# Side-chain swaps in an antibody Fv against Gar1

The target was the H/ACA RNA-protein complex protein Gar1 from Acidianus.

Target sequence: MTKINTFYLGTFYKQVLEDKWLIKASRDVDYTRHDPIGRIVLDSKGNRVGKVIDVIGNVQNPYALVIPITPSPPKGELYVEFPQRSKKVRRDRR

Starting Fv, numbered sequentially along each chain: VH: QVQLVESGPEMRKPGESLKISCKTSGYTFTNYLIAWVRQLPGKGLQWMGIINPKDGTTRYHPSVQGHVTMSTDSSLTTAYLQWSSLKASDTGIYYCARGPDVKYYVGPYRSWGQGTLVTVSS VL: DIQLTQSPDSLAVSLGERATINCKSSQSLFDERMDSSNLAWYQHKSGQPPKLLFFWVDLRLSGVSDRFSGSGSGTDFTLTIDNLQAEDVALYYCQHETRYTTNFGQGTKLEIK

All structures and outcomes here came from comparing computed models of the complex, and none was measured.

## H:N31D and L:F30L

In simulations with the target, the H:N31D and L:F30L variant was predicted to bind far less favorably than the starting design. H:N31, in CDR-H1, had rested against target L17, while L:F30, in CDR-L1, had no consistent contact. The variant had no reliable pose, so the loss could not be traced to either swap.

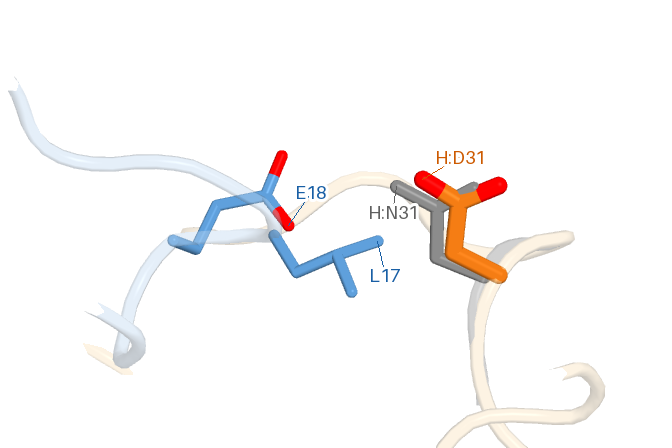
H:N31D near target L17 and E18, overlaid on the earlier pose, with the old side chain gray, the new one orange and target residues blue. Throughout, dashed lines are the polar contacts of just the one model drawn; the description keeps to bonds found in a majority of the models.

## L:F30Q and L:W56Y

With L:F30Q and L:W56Y, predicted binding strength shrank sharply. L:W56, in CDR-L2, had covered target K51, I53 and I67. Tyrosine offers a smaller ring to that largely nonpolar patch, but the model found no dependable placement, and either swap could have been responsible.

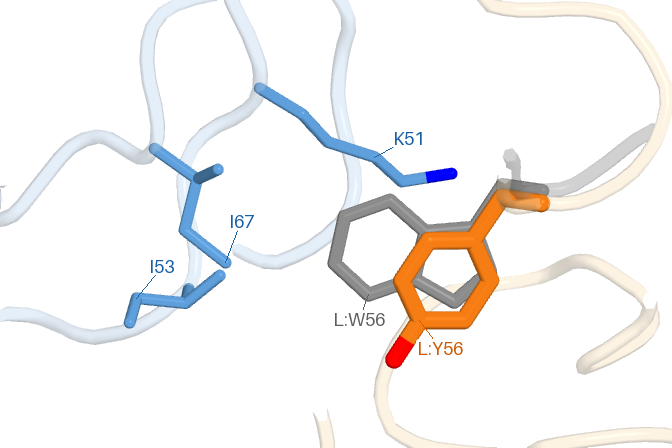
L:W56Y beside target K51, I53 and I67.

## H:Y27W and L:D58R

The modelled interaction suffered with H:Y27W and L:D58R. In CDR-H1, tryptophan leaned on target E18 as tyrosine had. In CDR-L2, the salt bridge from L:D58 to target R48 gave way to neighboring positive charges. That repulsion was the likelier cause, and new contacts from H:Y32 to target D19 and L:S36 to target K51 did not make up the loss.

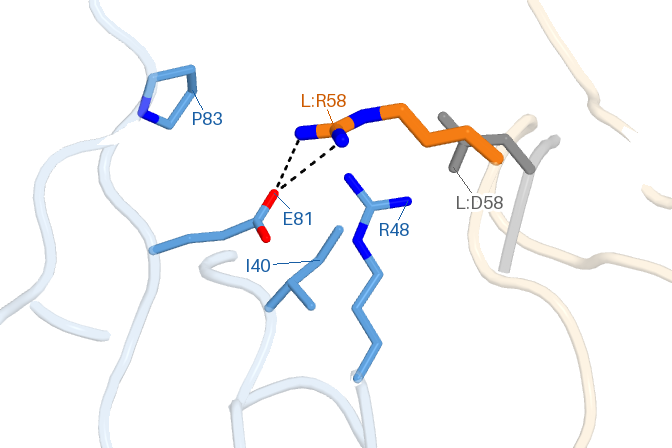
L:D58R with target I40, R48, E81 and P83.

## H:R110Q and L:E32P

The computed binding call for H:R110Q with L:E32P was a large loss. H:R110, in CDR-H3, had lain against target I67 and hydrogen-bonded to the backbone of P68, while L:E32 had no regular partner. Glutamine's shorter reach or proline's constraint on CDR-L1 might have mattered, but the pose was too uncertain to tell.

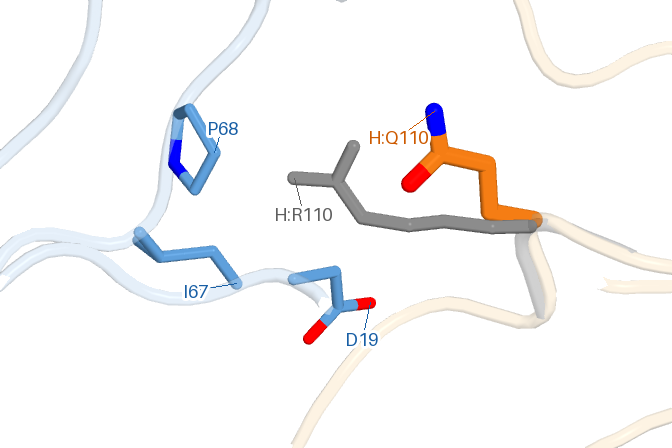
H:R110Q overlaid on the earlier pose, near target D19, I67 and P68.

## L:F30L

L:F30L alone was predicted to bind far less favorably than the starting design, again without a reliable pose. Since L:F30 had no lasting target contact, its ring may have supported the shape of CDR-L1. Losing it could also have accounted for both earlier results involving this position, leaving the effects of H:N31D and L:W56Y unknown.

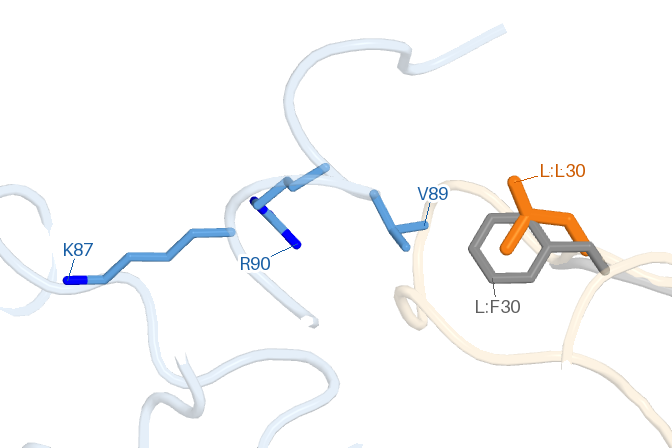
L:F30L with target K87, V89 and R90.

## H:V102E and L:D35L

For H:V102E with L:D35L, predicted binding strength grew. In CDR-L1, leucine gave up aspartate's salt bridge to target R39 but settled against both G38 and R39. Glycine and the aliphatic stem of arginine can make a good seat for a nonpolar side chain. Neither residue at H:102, in CDR-H3, consistently touched the target, though the swaps were never separated. The pair was carried forward as the best design so far.

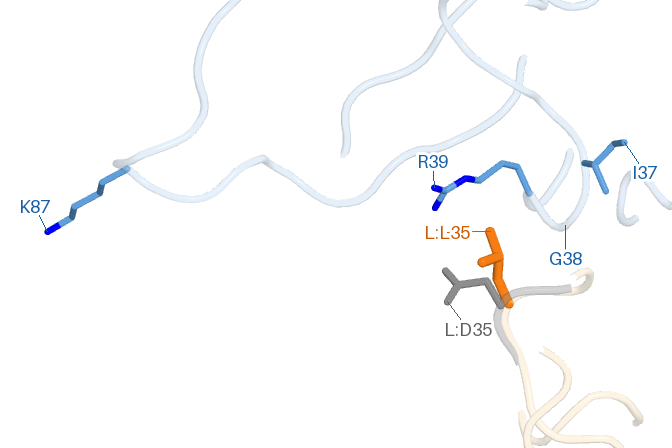
L:D35L beside target I37, G38, R39 and K87.

## L:F55I

The modelled interaction was essentially unaffected by L:F55I. This framework phenylalanine had pressed against target I67 and I69, and isoleucine kept no stable contact with either. The ring's packing apparently contributed little, and the swap was not kept.

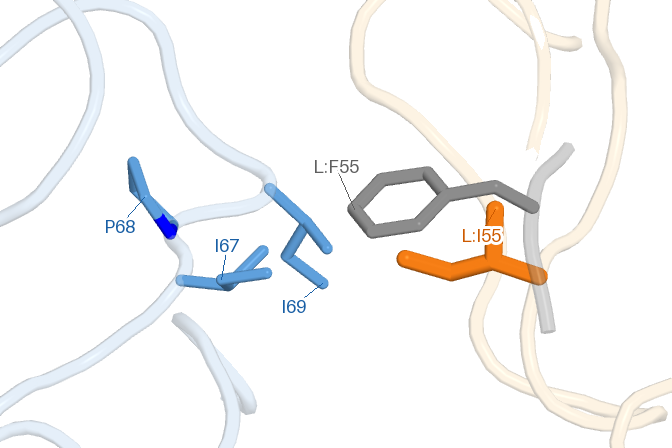
L:F55I near target I67, P68 and I69.

## H:Y32K and L:D31H

The computed binding call for H:Y32K with L:D31H was a gain. H:Y32, in CDR-H1, had hydrogen-bonded to target D19, K20 and the L17 backbone. Lysine instead lay along E18 and formed a salt bridge with D19, plausibly suiting this acidic loop edge despite nearby K20. L:31 had no steady contact before or after.

Elsewhere, H:N31 gained packing with target E18 and H:Y104 with K20, while H:D101 sat near the like-charged D19. H:R98 lost its bridge to D19, L:R33 its bond to the I53 backbone, and L:W56 its contact with I67. With so much shifting, the credit belonged to the pair, and both swaps joined the best design so far.

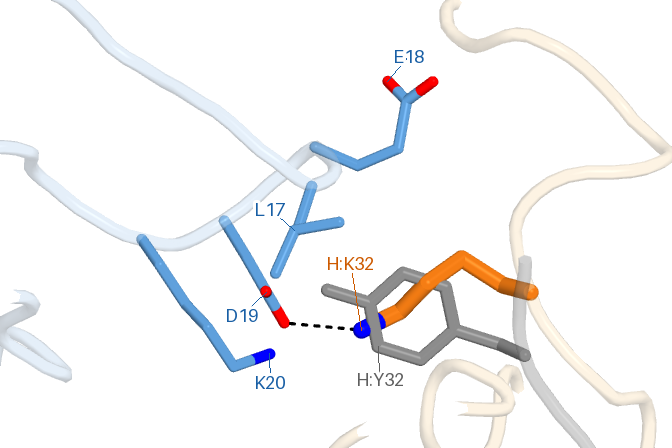
H:Y32K among target L17, E18, D19 and K20.

## H:N31Y and L:D58R

In simulations, the H:N31Y and L:D58R variant was predicted to bind less favorably than the best design so far. Tyrosine still touched target E18 but lacked asparagine's hydrogen bond. H:Y27 and H:K32 also lost their packing with E18, as did H:V106 with I53. L:58 now only grazed target R48 with either side chain, so disruption around E18 was a reasonable explanation, although L:D58R had featured in an earlier loss too.

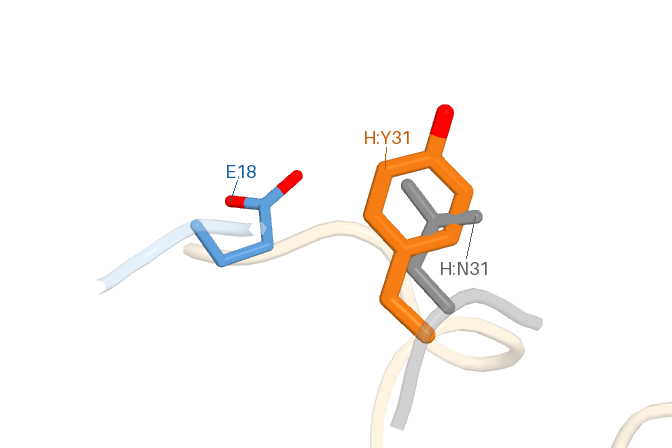
H:N31Y beside target E18.

## H:T58A

With H:T58A, predicted binding strength held about level. This CDR-H2 position lay away from the target. H:R98 regained its bridge to target D19 and L:L61 lost its packing with I69, with no evident net effect. The swap was not retained.

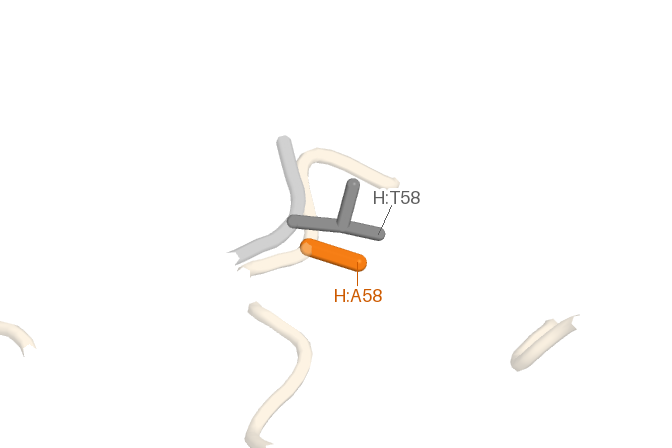
H:T58A, with no target residue close enough to draw.

## L:E32Q and L:R33H

The modelled interaction suffered badly with L:E32Q and L:R33H. L:R33, in CDR-L1, had rested on target I37 and formed a salt bridge with D54, whereas L:E32 had no persistent contact. Histidine, shorter and mostly neutral, would struggle to do both jobs. That remained an inference, given the paired swaps and an unresolved pose.

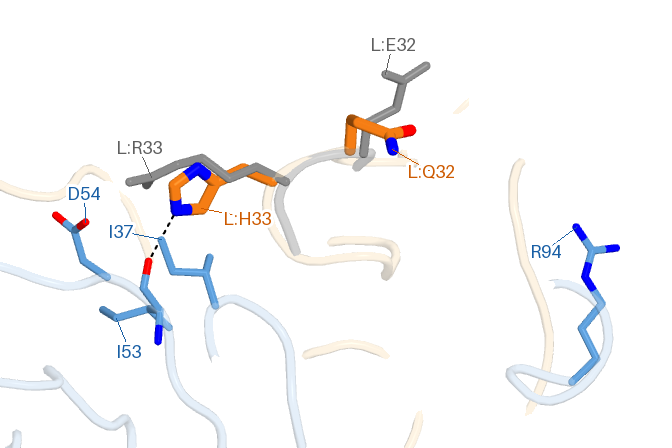
L:R33H and L:E32Q with target I37, I53, D54 and R94.

## H:D101F

The computed binding call for H:D101F was a large loss. H:D101, in CDR-H3, had formed a salt bridge with target K20 while sitting close to D19. Phenylalanine yielded no trustworthy pose. Losing the bridge or crowding a charged site with a ring probably outweighed any relief from repulsion by D19.

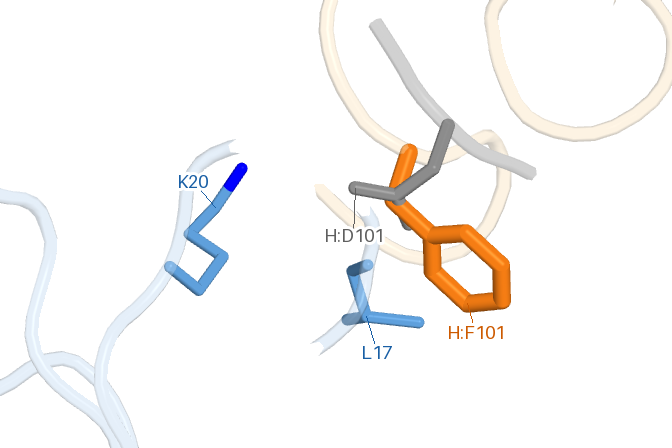
H:D101F near target L17 and K20.

## L:R60D

The L:R60D variant was predicted to bind far less favorably than the best design so far. Both side chains only brushed target I69, so direct contact did not explain the result. Nearby, L:L61 lost its packing with I69, and L:S62 lost a hydrogen bond to the I69 backbone and its contact with T70. The charge reversal may have unsettled this end of CDR-L2. H:R98 recovered its bridge to target D19, which was not enough.

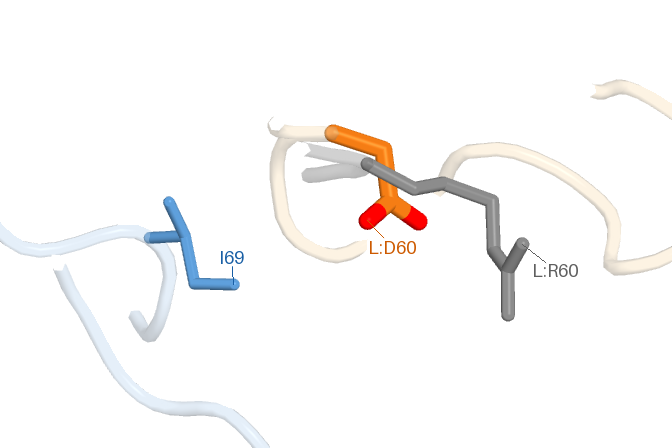
L:R60D near target I69.

## H:D101W and H:Y104Q

For H:D101W with H:Y104Q, predicted binding strength fell steeply, and no convincing pose emerged. H:Y104, in CDR-H3, had nestled among target L17, K20, I53, D54 and L65 and hydrogen-bonded to D54. Glutamine lacks that broad ring. However, an aromatic at H:101 had already caused a large loss alone, so this variant said little about H:104.

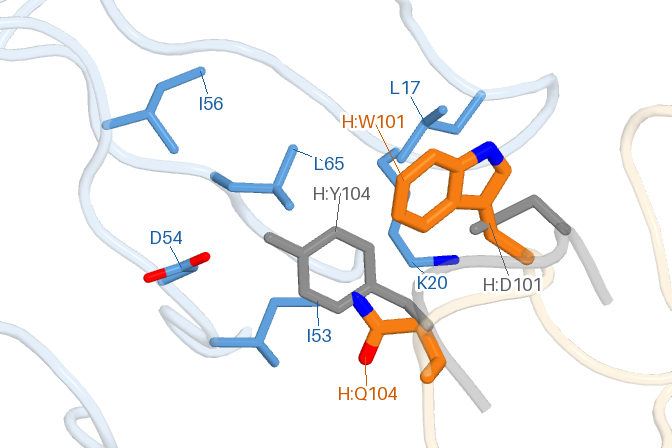
H:Y104Q and H:D101W with target L17, K20, I53, D54, I56 and L65.

## H:P108E

The modelled interaction benefited from H:P108E. Proline had made no steady contact, and glutamate only skimmed target I67, so the effect was probably indirect, perhaps through a less constrained CDR-H3. H:V106 shifted from target I53 to I67, L:W56 gained packing with I53, and H:R98 bridged to D19 again. H:Y27 lost its packing with E18, and H:Y104 with K20. The swap was added to the best design so far.

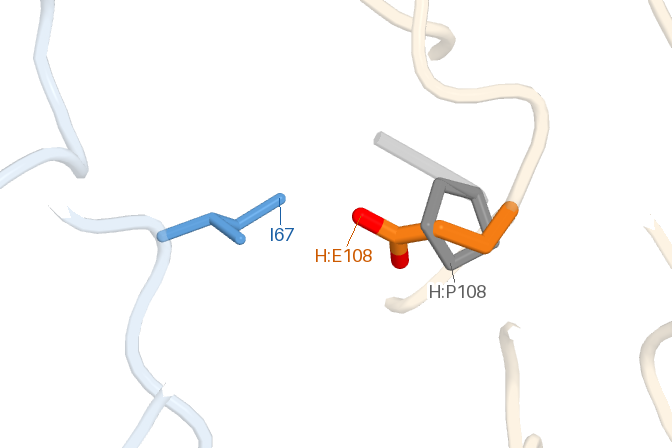
H:P108E near target I67.

## H:Y104R and L:L61Y

The computed binding call for H:Y104R with L:L61Y was a large loss. Arginine kept none of tyrosine's contacts with target L17, I53, D54 and L65, despite a charge that might have suited D54. L:61 was only marginally in touch with I69 either way. L:W56 lost its packing with target I53 and I67, and L:S62 a bond to the I69 backbone, while L:M34 gained packing with K51. Vacating the tyrosine's site was the likeliest cause, though it was not isolated.

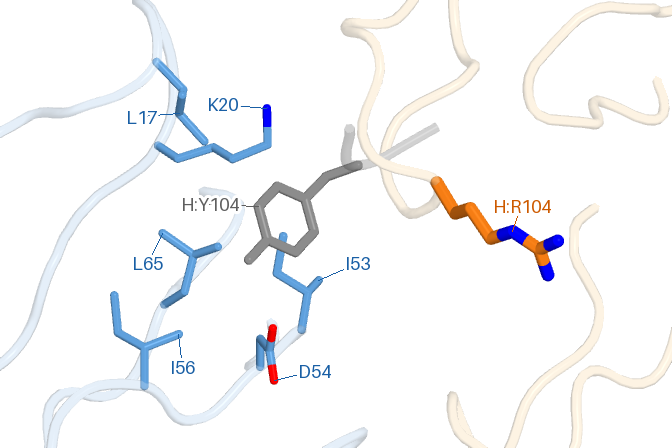
H:Y104R with target L17, K20, I53, D54, I56 and L65.

## The resulting design

The best design overall carried H:Y32K, H:V102E, H:P108E, L:D31H and L:D35L. It had a confidently modelled interface and was predicted to bind far better than the starting Fv.

Final sequence: VH: QVQLVESGPEMRKPGESLKISCKTSGYTFTNKLIAWVRQLPGKGLQWMGIINPKDGTTRYHPSVQGHVTMSTDSSLTTAYLQWSSLKASDTGIYYCARGPDEKYYVGEYRSWGQGTLVTVSS VL: DIQLTQSPDSLAVSLGERATINCKSSQSLFHERMLSSNLAWYQHKSGQPPKLLFFWVDLRLSGVSDRFSGSGSGTDFTLTIDNLQAEDVALYYCQHETRYTTNFGQGTKLEIK

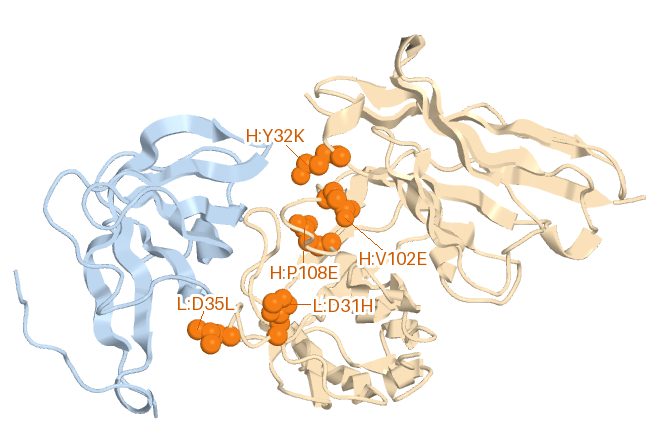
The whole final complex, with the target pale blue, the binder pale orange and side chains that differ from the start as orange spheres.

## What Gar1 wants from a binder

Around target E18, D19 and K20, the predictions favored complementary polar side chains: hydrogen-bonding partners for E18 at H:T28 and H:N31, positive charges for D19 at H:K32 and H:R98, and a small acid for K20 at H:D101.

On the target's strands, they favored nonpolar coverage with well-placed polar groups. H:Y104 covered I53, L65 and the neighboring L17 while bonding to D54, and L:R33 supplied a long, positive partner for I37 and D54. L:M34 and L:W56 lay over K51 and I53, and leucine at L:35 fitted G38 and R39. At the far edge, H:R110 and L:S62 held the backbone of target P68 and I69.

The predictions argued against an aromatic at H:101 and, less directly, against replacing H:Y104 or L:R33 or putting arginine at L:58. They also favored keeping L:F30 and L:R60 and giving H:108 glutamate over proline. Those positions had little direct contact, so they probably mattered by setting the shape of the binding loops.